The target was a bacterial DUF2132 domain-containing protein: MISKDPKKDGLAGRVTKLKDSEQRNNPLHGVRLDAILEELVAKLGWEELGKKINIRSFNYDPSIKSSLAFLRKTPWAREKVEQLYLRVIKK

The starting binder was an antibody Fv, its heavy and light chains each numbered sequentially: VH: QVQLVQSGAEVKKPGASVKVSCKASGYTFTDYYIHWVRQAPGQGLEWMGIINPDSGNTKYNEKFKGKATMTSDTSASTAYMELSSLRSDDTAVYYCARLKVGEDHPLDYWGQGTTVTVSS VL: DIVMTQSPSTLSASVGDRVTITCKASQSIYNFLAWYQQKPGKAPKLLISLASTLRSGVPSRFSGSGSGTEFTLTISSLQPDDFATYFCQQRLSSPETFGQGTKLEIK

All structures and effects on binding described here were computed, not measured.

In the light R91F variant, the binder's predicted hold on the target was far stronger than that of the starting design. With arginine at this CDR-L3 position, the antibody could not be placed reliably on the target. Phenylalanine lay against target R56, and its backbone formed a hydrogen bond to the same residue. The mutation probably removed a repulsion between positive charges while giving the target arginine a flat ring to rest on. This variant became the parent.

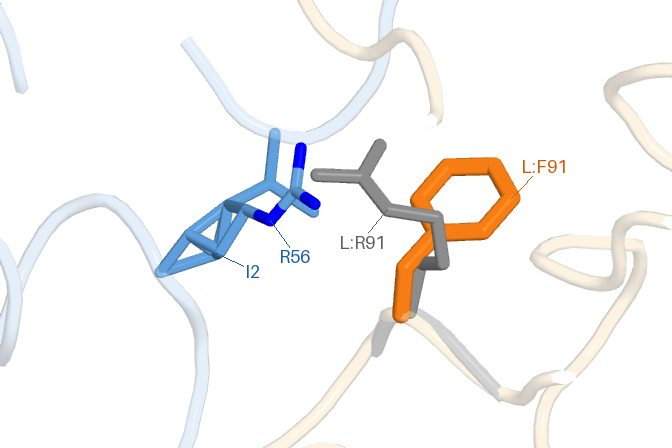
Light R91F beside target I2 and R56, with the old binder laid onto the new pose, the old side chain gray, the new one orange and target residues blue. Only one of the repeated predictions is pictured each time, with dashes for its possible hydrogen bonds; the description keeps to bonds found in a majority of the models.

Predicted binding by the heavy L99I variant trailed far behind that of the parent. Leucine in CDR-H3 had packed against target R56, whereas isoleucine left no dependable model of the complex. The two are equal in size, so branching closer to the backbone presumably spoiled the fit. Leucine was kept.

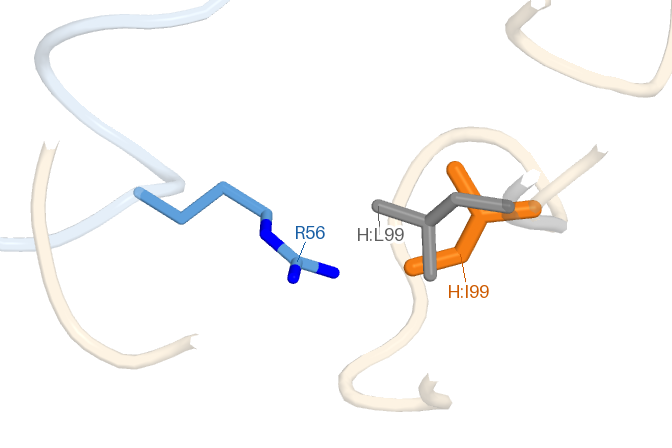
Heavy L99I beside target R56.

The light S94T variant showed sharply reduced binding in the prediction and was set aside. The backbone of this CDR-L3 serine had been hydrogen-bonded to target N54, but with threonine the binder's placement became uncertain. The added methyl group may have crowded the site or shifted the loop.

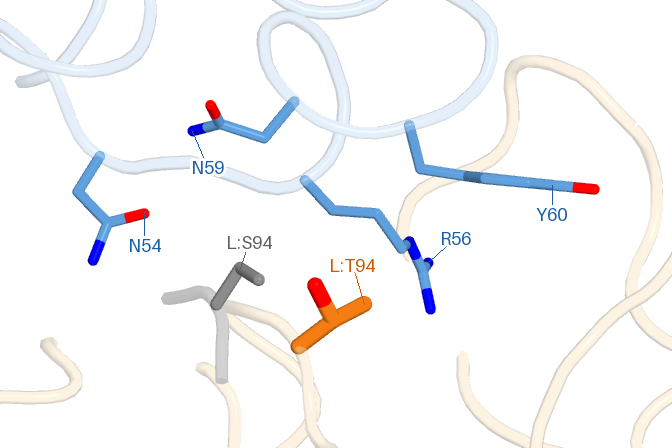
Light S94T with target N54, R56, N59 and Y60.

The heavy I50Y variant's computed affinity sank far below that of the parent, which was retained. Isoleucine in CDR-H2 had rested against target Y60, and its replacement gave no well-defined complex. Aromatic rings often pair favorably, but here there was probably too little room for another.

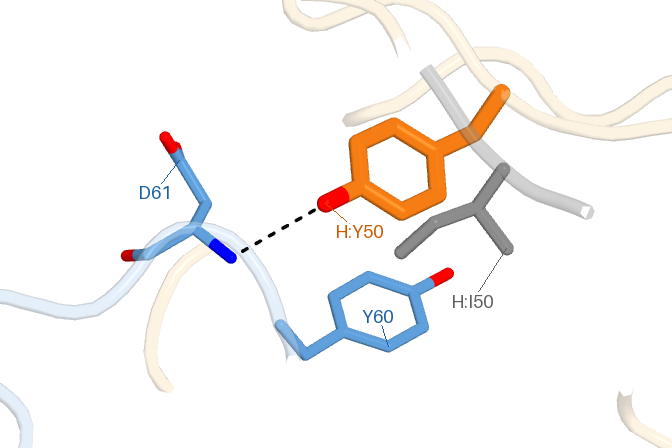
Heavy I50Y with target Y60 and D61.

In the light N31Y variant, the modelled hold on the target was essentially unchanged. Asparagine in CDR-L1 had made no persistent contact, and tyrosine only grazed target T74 and W76. Elsewhere, heavy Y33 gained packing against target D61. These additions apparently contributed little, and the mutation was not carried forward.

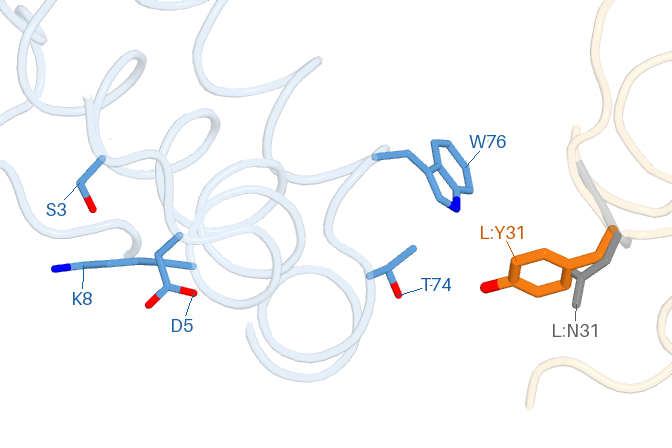
Light N31Y with target S3, D5, K8, T74 and W76.

Binding by the light L92Y variant was predicted to fall well short of the parent's. Leucine in CDR-L3 had packed against target W76 while sharing a backbone-to-backbone hydrogen bond with target R56. With tyrosine, no reliable arrangement emerged, suggesting that the longer, rigid side chain could not be accommodated with the loop in place. Leucine stayed.

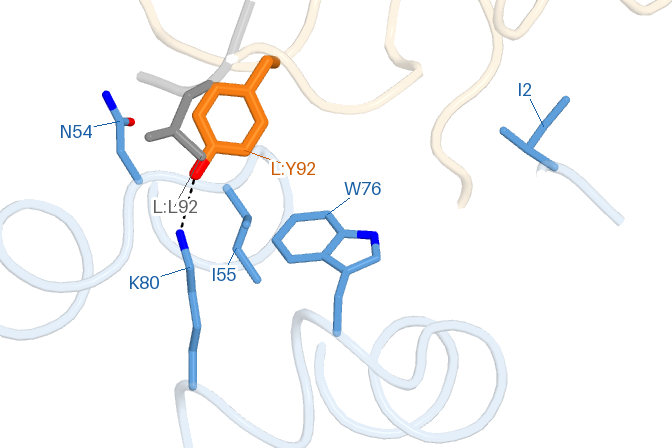
Light L92Y with target I2, N54, I55, W76 and K80.

The heavy D104I variant showed greatly reduced predicted binding and was dropped. Aspartate in CDR-H3 had lain against target F70. Although a hydrophobic residue might seem a better partner for that ring, isoleucine left the binding geometry unresolved. The loop may have depended on the charge or compact shape of aspartate.

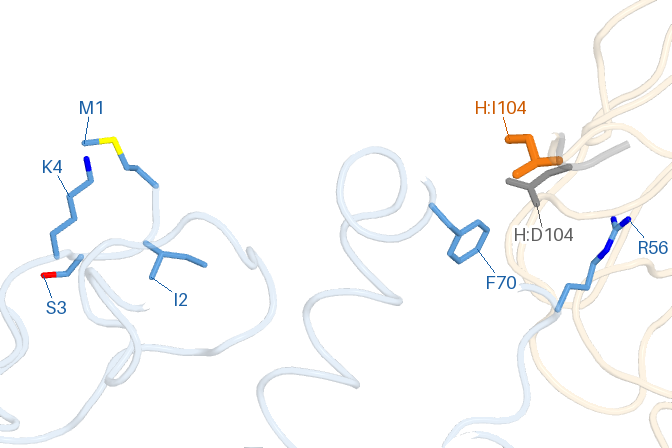
Heavy D104I with target M1, I2, S3, K4, R56 and F70.

The heavy Y33F variant's expected affinity rose far above the parent's. Tyrosine in CDR-H1 had packed against target Y60 and formed a hydrogen bond to its backbone. Phenylalanine gave up that bond but packed against both target Y60 and D61. A buried hydroxyl must repay the cost of leaving water, and this one perhaps did not, or perhaps held the ring in a poorer position. The variant, which also carried light R91F, became the parent.

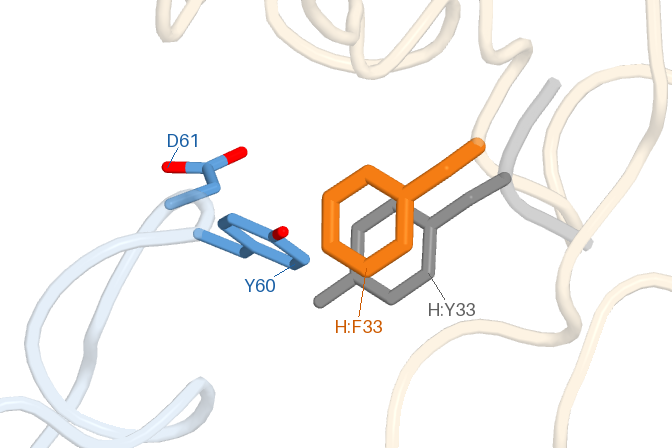
Heavy Y33F with target Y60 and D61.

In the light Y30F variant, the binder's hold was predicted to be weaker. Both rings at this CDR-L1 position packed against target W76, so the contacts did not explain the value of the hydroxyl. Tyrosine was retained.

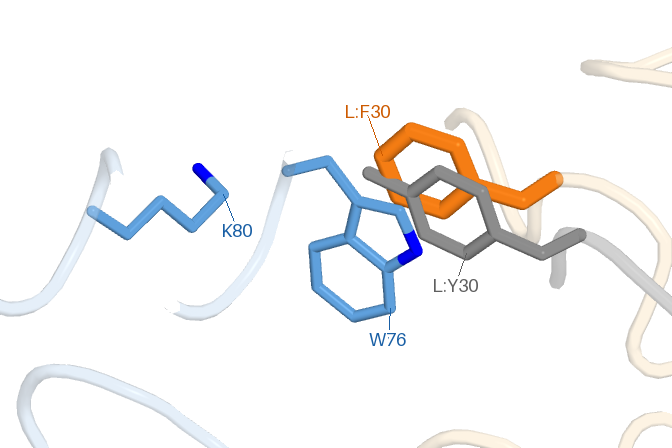
Light Y30F with target W76 and K80.

Modelled binding by the light F32Y variant surpassed that of the parent. Phenylalanine in CDR-L1 had touched target F70 and W76, whereas tyrosine kept only the contact with W76. No new hydrogen bond accounted for the gain, although a hydroxyl might suit a ring edge partly exposed to water. The mutation joined light R91F and heavy Y33F in the parent.

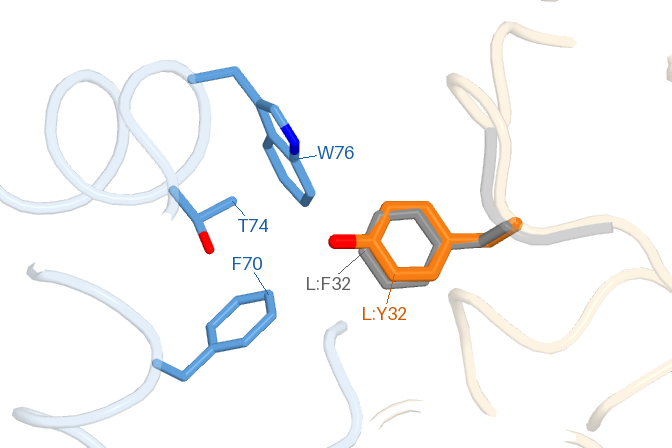
Light F32Y with target F70, T74 and W76.

The light Y32K variant showed much poorer computed binding and was not kept. Where tyrosine had rested against target W76, lysine made no lasting contact. A flexible, charged chain was probably a poor substitute for a ring beside this aromatic surface.

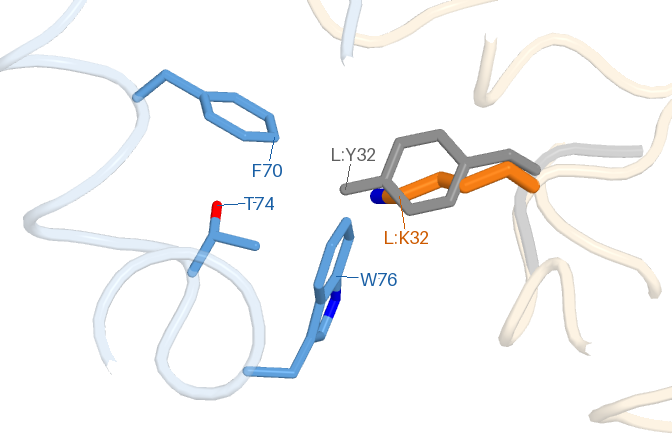
Light Y32K with target F70, T74 and W76.

The light Y32M variant's predicted affinity fell below the parent's. Methionine preserved the packing against target W76 and also reached target F70, but the backbone hydrogen bond from light F91 to target R56 was lost. Hydrophobic bulk thus seemed to replace tyrosine only in part, and the parent stood.

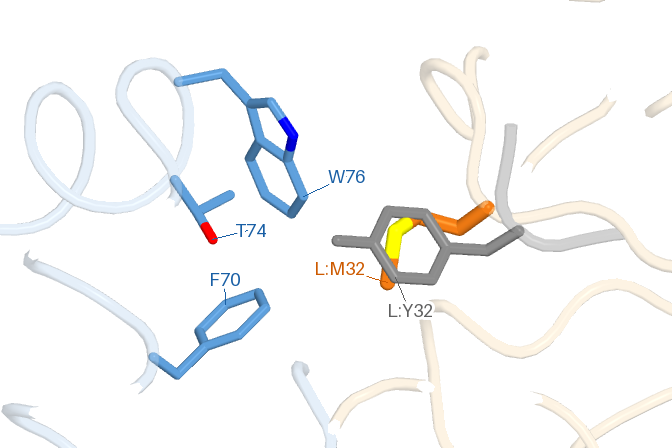
Light Y32M with target F70, T74 and W76.

In the light Y32S variant, the computed hold on the target was far weaker. Serine merely brushed target W76, and heavy F33 lost its packing against target D61. A hydroxyl without the ring apparently lacked the reach and surface needed here, so tyrosine remained.

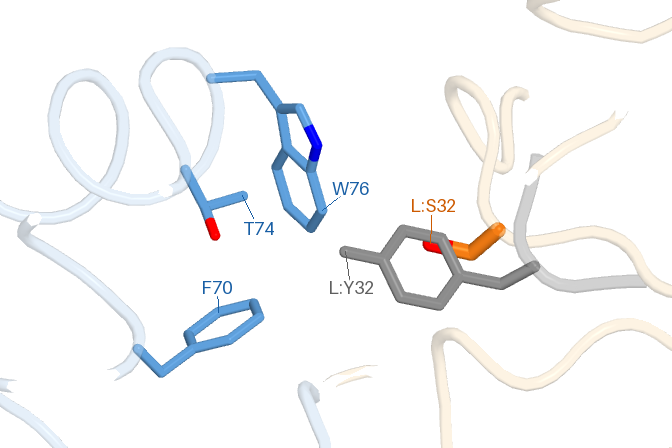
Light Y32S with target F70, T74 and W76.

Binding by the light Y32G variant lagged far behind the parent's in the prediction. Removing the side chain abolished this position's packing against target W76 and left no stable contact in its place. Glycine may also have loosened the loop. The mutation was discarded.

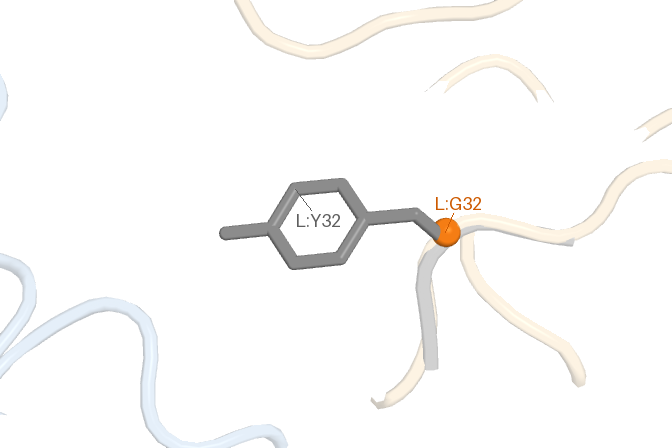
Light Y32G, with the old binder laid onto the new pose and no target residue close enough to be drawn.

The light Y32W variant showed reduced modelled binding. Tryptophan packed against target R56 and F70 instead of W76. Elsewhere, heavy H35 met target Y60, heavy D104 formed a salt bridge with target K73, and light L92 reached target I55. The larger ring seemed to rearrange the interface, and the added contacts did not make up for the loss of tyrosine. The parent was unchanged.

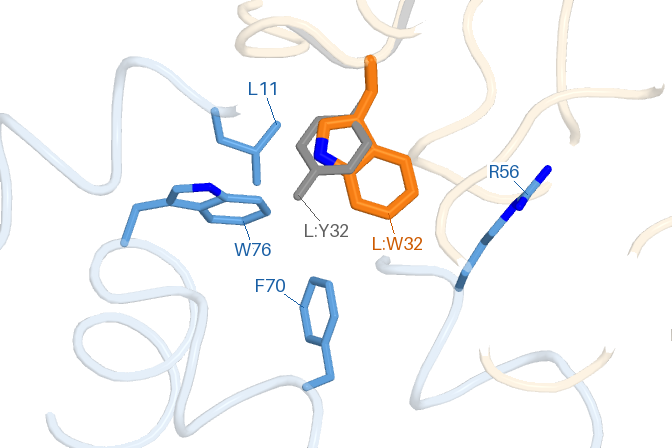
Light Y32W with target L11, R56, F70 and W76, the old binder laid onto the new pose.

The light S94M variant's expected affinity dropped far below the parent's. Serine had formed a backbone hydrogen bond to target N54, whereas methionine yielded no trustworthy complex and was rejected. Threonine had behaved similarly, which suggested that this part of CDR-L3 had little tolerance for a larger side chain, branched or not.

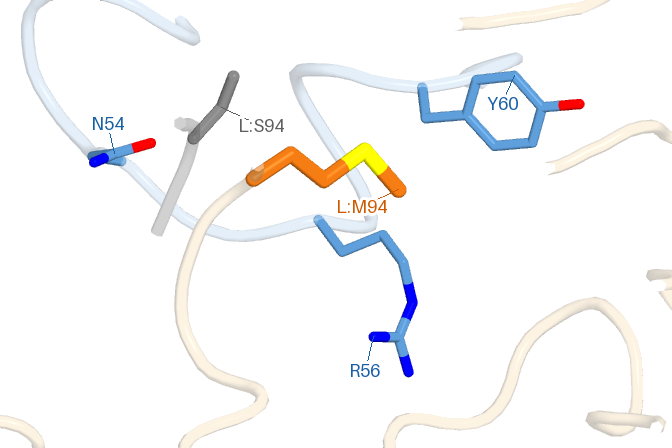
Light S94M with target N54, R56 and Y60.

The best design overall combined light R91F, heavy Y33F and light F32Y. It had a confidently modelled interface and was predicted to bind far better than the starting antibody.

Its sequence was: VH: QVQLVQSGAEVKKPGASVKVSCKASGYTFTDYFIHWVRQAPGQGLEWMGIINPDSGNTKYNEKFKGKATMTSDTSASTAYMELSSLRSDDTAVYYCARLKVGEDHPLDYWGQGTTVTVSS VL: DIVMTQSPSTLSASVGDRVTITCKASQSIYNYLAWYQQKPGKAPKLLISLASTLRSGVPSRFSGSGSGTEFTLTISSLQPDDFATYFCQQFLSSPETFGQGTKLEIK

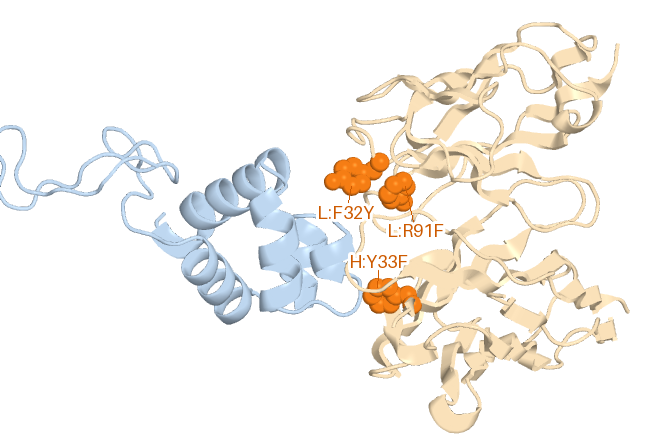
The whole final complex, with the target pale blue, the binder pale orange and the side chains that differ from the start as orange spheres.

Taken together, the predictions favored a binder that engaged the target around R56, around Y60 and D61, and at F70 and W76. Target R56, on a helix, was best served by an aromatic ring at light 91 and leucine at heavy 99. In the final model, light E96 supplied the opposing charge in a salt bridge, and the backbones of light F91 and heavy H105 added hydrogen bonds. Nearby, light S93 and S94 were hydrogen-bonded to target N54, with the small serine preferred at light 94.

At the target loop bearing Y60 and D61, the predictions favored nonpolar packing from phenylalanine at heavy 33 and isoleucine at heavy 50. Heavy W47 and light E96 also lay against target Y60, while heavy N52, S55 and N57 were hydrogen-bonded to target D61, and heavy K59 to target N59. These supporting positions were not varied, so their preferences remained untested.

Target W76, also helical, was best matched by tyrosines at light 30 and 32 and leucine at light 92, while aspartate was preferred to isoleucine at heavy 104 beside target F70. The predictions disfavored arginine at light 91, tyrosine at heavy 33, heavy 50 or light 92, isoleucine at heavy 99, and larger residues at light 94. At light 32, small side chains and lysine cost the most, while other large hydrophobic ones cost less. The fit of each side chain to its own site appeared to matter more than adding bulk or contacts.